# Designing a minibinder against a Roseivirga lipocalin-like domain-containing protein

Target sequence: MKLTKLLFFGLALCAMSSCSKTNNAEFIIGEWYNESMIVTIDHGKPEETAFKVPIGSWEEILGIKPILTTYTIDGNYTSIYTDLSGEVSMETFGTWEVKGDSIYLTENDITTAYKFVWMDGKAEFTGFLDWDEDGLPDDLYSGIQIKK

Starting binder: QRYYRFVGGGKGYRRIRPLFLRFLRFRRDPRLSNVDFDDYDLDNLPDDFDDDDEFERFLDRYDPLFRLLFRFLRQ

All structures and binding effects described here are computed predictions, not measurements.

## Round 1: Y3S/L32I

With the loop swaps Y3S/L32I, predicted affinity increases, and both are kept. The binder's S3 preserves the tyrosine's backbone hydrogen bond with target F93 and adds hydrogen bonding to target N108. Its I32 settles against target I41 and T49, where leucine only grazed I41. Either change could account for the gain.

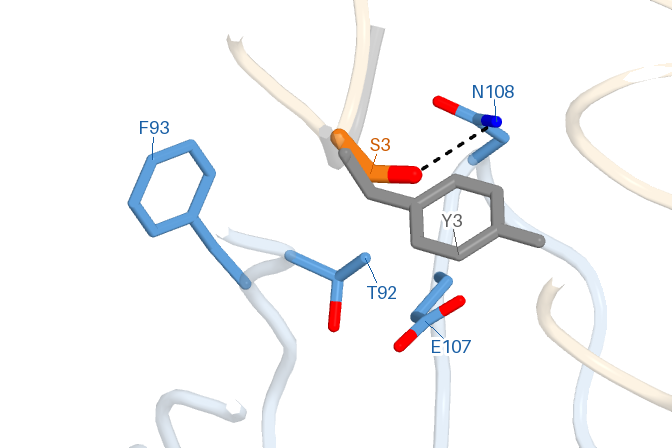
Y3S beside target F93, E107 and N108, with the old side chain gray, the new one orange and target residues blue. Here and below, any dashes link polar atoms that lie close in one sampled model; the discussion ignores those that don't recur across predictions.

## Round 2: R22Y

R22Y, in the binder's first helix, is predicted to bind worse and is dropped. Tyrosine touches target F51 and I61 but gives up arginine's hydrogen bond to the I61 backbone. The binder's F23 and R27 also leave target W131, so the new aromatic contact may not repay the losses.

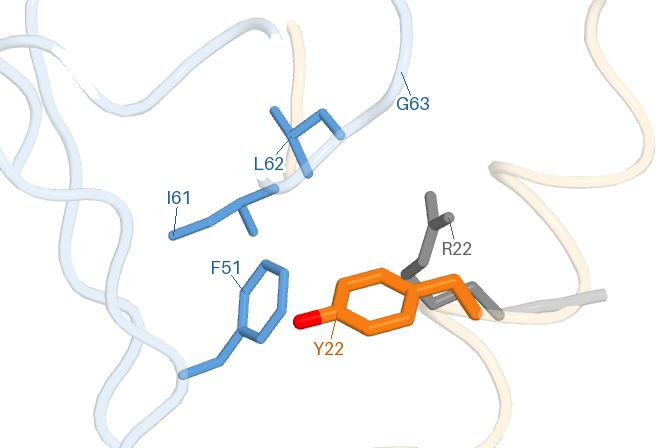
R22Y near target F51, I61 and L62.

## Round 3: S33G

The loop swap S33G outperforms the best design so far in silico and carries forward. Serine only skims target D132, while glycine skims both W131 and D132. The binder's neighboring I32 now rests on W131, perhaps because glycine's flexibility lets the loop settle differently.

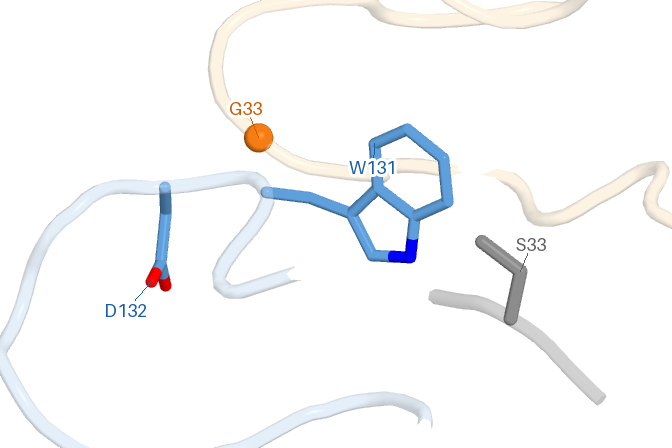
S33G by target W131 and D132, with the old binder laid onto the new pose.

## Round 4: I16L/F26A

Predicted affinity decreases with I16L/F26A in the first helix, so neither stays. Leucine keeps position 16 against target M90 and adds S89. Alanine still reaches target F51, but offers far less nonpolar surface than phenylalanine. That is a plausible cost, though the pairing hides which swap is responsible.

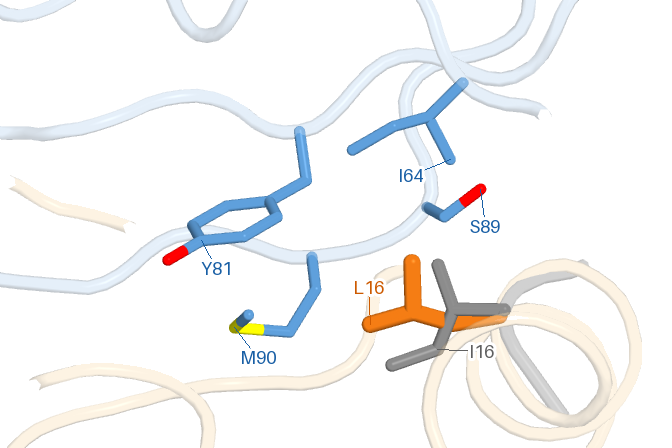
I16L among target Y81, S89 and M90.

## Round 5: L73Y

L73Y, in the second helix, is predicted to be tolerated, with no real change, and leucine stays. Both side chains lie against target M37 and L62. Nearby contacts shuffle, with the binder's L19 gaining target Y81 as its F70 loses it. The site seems to accommodate a ring without rewarding it.

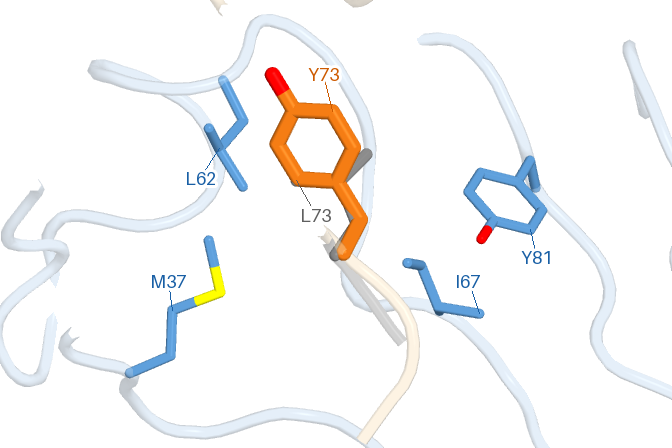
L73Y with target M37, L62, I67 and Y81.

## Round 6: Q1E/R71F

Q1E/R71F is computed to be unfavorable and is set aside. At the binder's N-terminus, either residue merely brushes target N108. In the second helix, phenylalanine keeps arginine's contact with target W131 and adds T112 and L129. However, binder F72 loses target F51 and binder L73 loses target L62, suggesting that the ring disturbs its neighbors, although Q1E could also contribute.

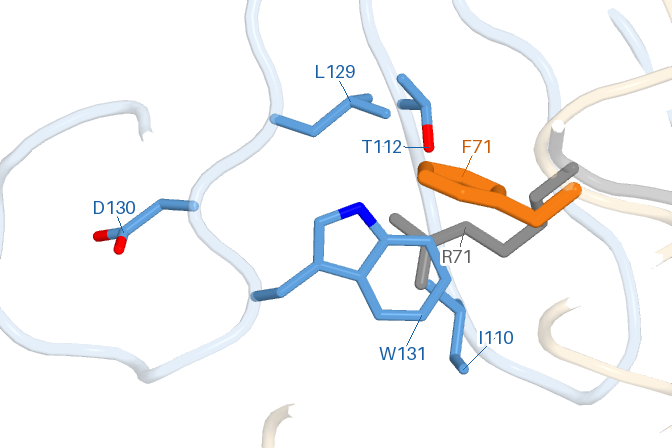
R71F near target T112, L129 and W131.

## Round 7: Y4E

Y4E, in the binder's strand, is predicted to bind far worse, so tyrosine remains. Its ring lies across target M90 and T92, whereas glutamate makes only glancing contact with that stretch. The swap probably sacrifices nonpolar packing while bringing a negative charge close to the target's E91.

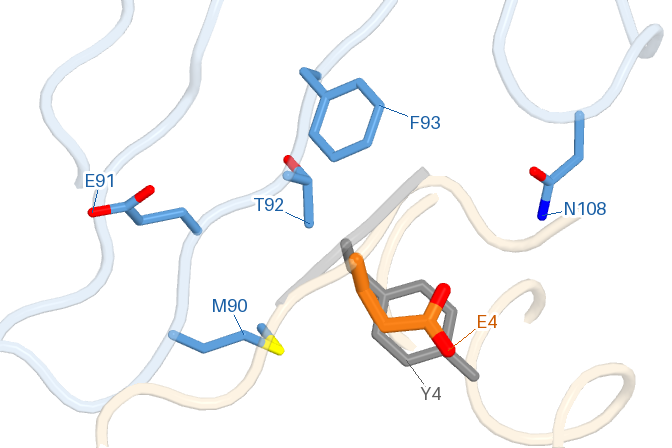
Y4E alongside target M90, E91, T92 and F93.

## Round 8: R27H/L73Q

The pair R27H/L73Q underperforms in silico and is discarded. In the first helix, histidine still touches target I41 but lacks arginine's salt bridge to target D139. In the second, polar glutamine finds no steady partner where leucine met the target's nonpolar M37 and L62. Either loss could explain the result.

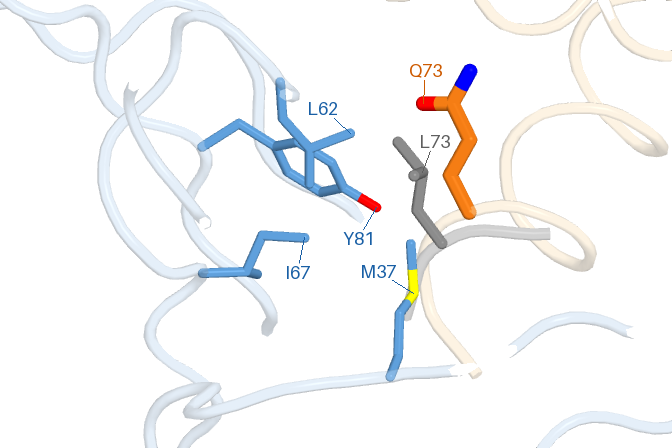
L73Q with target M37, L62, I67 and Y81.

## Round 9: R2H/I32F

The loop swaps R2H/I32F are predicted to be damaging and are not kept. Position 2 hardly engages the target with either residue. At position 32, phenylalanine meets target A50 and trades packing against target W131 for a backbone hydrogen bond to it. The cost may lie elsewhere, as binder S3 loses a hydrogen bond to target N108 and binder R67 loses contact with it.

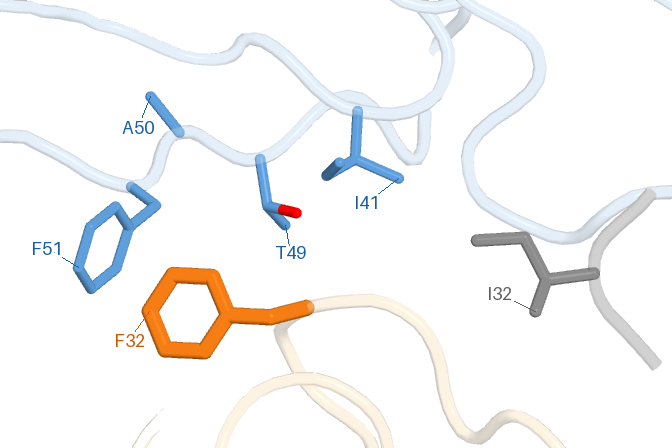
I32F near target I41, T49, A50 and F51, with the old binder laid onto the new pose.

## Round 10: L19V

With L19V in the first helix, predicted affinity decreases, and leucine is retained. Leucine spans target L62 and I64, but the shorter valine reaches only I64. This hydrophobic patch appears to need the extra length, and valine is also generally less suited to helices.

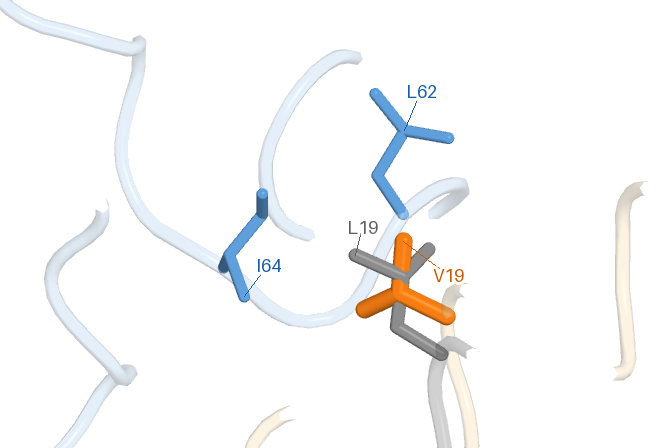
L19V beside target L62 and I64.

## Round 11: Y4H

The strand swap Y4H is computed to be unfavorable and is dropped. Histidine keeps tyrosine's contact with target T92 but loses M90. The penalty is milder than with glutamate, consistent with a smaller, more polar ring preserving part of the packing.

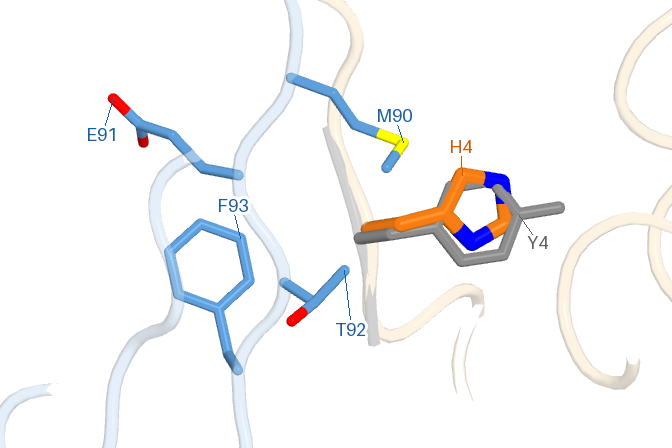
Y4H alongside target M90, E91, T92 and F93.

## Round 12: R5T/R67D

R5T/R67D is predicted to be strongly damaging, so both arginines stay. In the strand, threonine maintains backbone pairing with target E91 but cannot form arginine's salt bridge to it. In the second helix, aspartate replaces a contact with target N108 with a negative charge near target E107. Both changes look poorly matched to this acidic surface, though their effects cannot be separated.

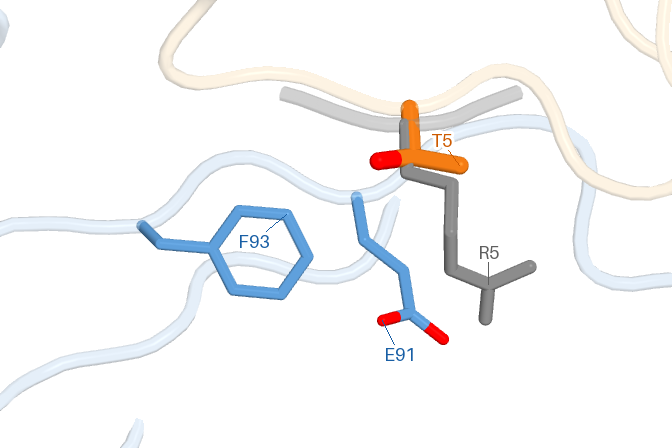
R5T beside target E91 and F93.

## Round 13: G33K/L73F

G33K/L73F is predicted to bind worse and is set aside. Lysine in the loop only grazes target D132, while phenylalanine adds target I67 and Y81 to leucine's M37 and L62. Meanwhile, binder R15 loses its salt bridge to target E87. That loss, or a less flexible loop, may outweigh the added packing.

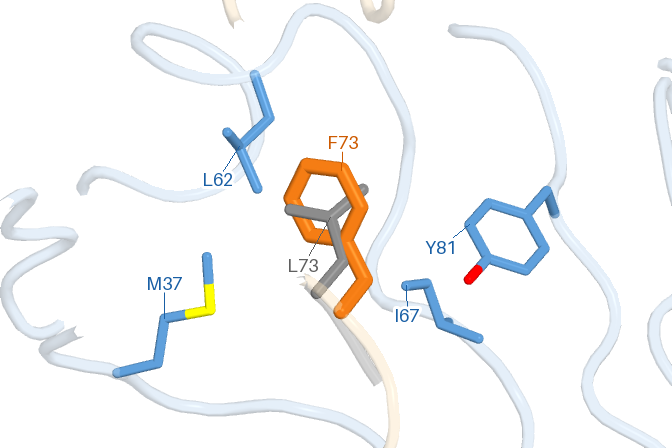
L73F with target M37, L62, I67 and Y81.

## Round 14: L73I

L73I underperforms in silico, leaving leucine in place. Isoleucine also extends from target M37 and L62 to I67 and Y81, and the salt bridge between binder R15 and target E87 again disappears. Since tyrosine is tolerated here, shape and effects on other contacts may matter more than hydrophobicity alone.

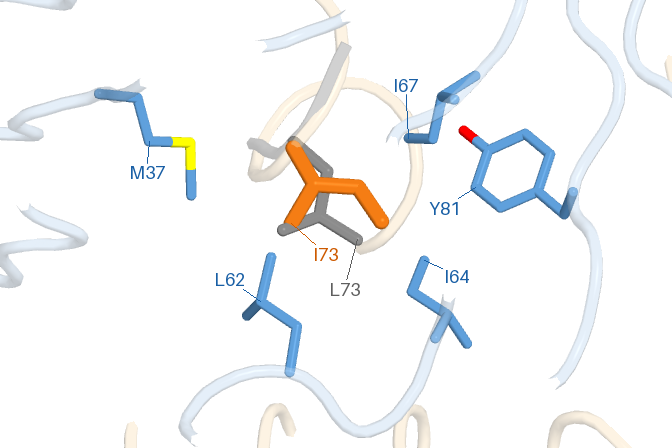
L73I among target M37, L62, I67 and Y81.

## Round 15: I32V

Predicted affinity is essentially unchanged by the loop swap I32V, and isoleucine stays. Both side chains rest against target W131, so isoleucine's extra carbon seems to contribute little.

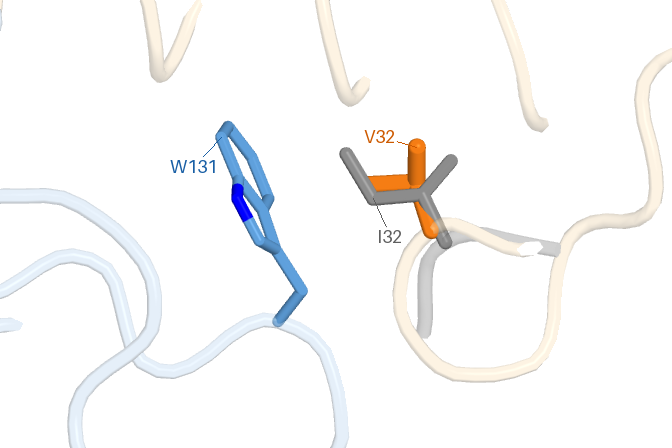
I32V next to target W131.

## Round 16: I16F/L65N

I16F/L65N is predicted to be advantageous, and both swaps are kept. In the first helix, phenylalanine retains isoleucine's contact with target M90 and reaches target Y81, while binder V7 also gains M90. Position 65, in the second helix, has no lasting target contact before or after. Aromatic packing is a plausible explanation, but neither swap is tested alone.

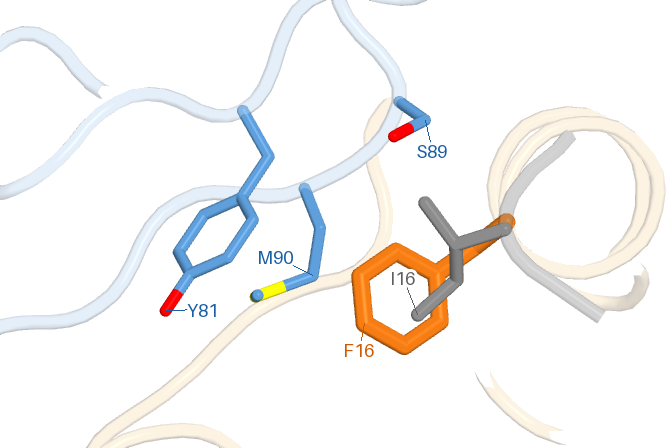
I16F among target Y81, S89 and M90.

## What this target wants from a binder

The best design overall carries Y3S/I16F/L32I/S33G/L65N. It is predicted to bind far better than the starting binder, with a confidently modelled interface.

Final binder: QRSYRFVGGGKGYRRFRPLFLRFLRFRRDPRIGNVDFDDYDLDNLPDDFDDDDEFERFLDRYDPNFRLLFRFLRQ

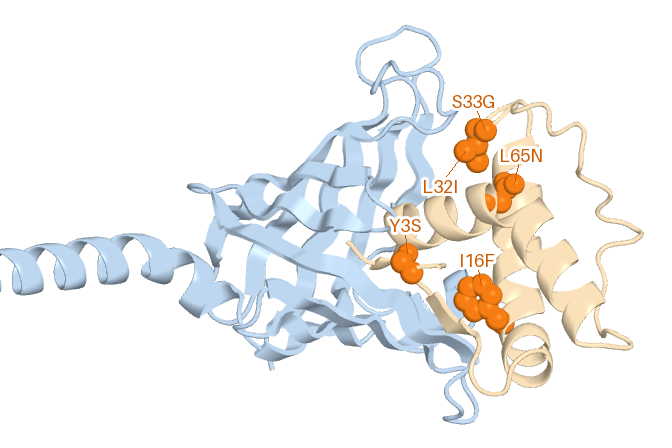
The final complex, with the target pale blue, the binder pale orange and side chains that differ from the start as orange spheres.

The predictions favor a binder whose S3, R5 and V7 pair backbone to backbone with target F93, E91 and S89. Within that stretch, they prefer tyrosine at position 4 to histidine and especially to glutamate.

They also favor substantial nonpolar side chains on the helices. Binder F16 and F70 meet target Y81 and M90, binder L19 spans target L62 and I64, and binder F23, F26, L68 and F72 gather around target W131. Nothing tried at position 73 beats leucine, although tyrosine matches it. In the loop, glycine suits position 33, and either isoleucine or valine serves at 32.

Among polar contacts, the predictions favor keeping arginine at position 22 and, on evidence from paired swaps, at 5, 27, 67 and 71. Binder R5 and R74 form salt bridges with target E91 and E107, respectively. The predictions argue against placing negative charge near those glutamates, shortening binder L19, or adding bulk that costs existing contacts.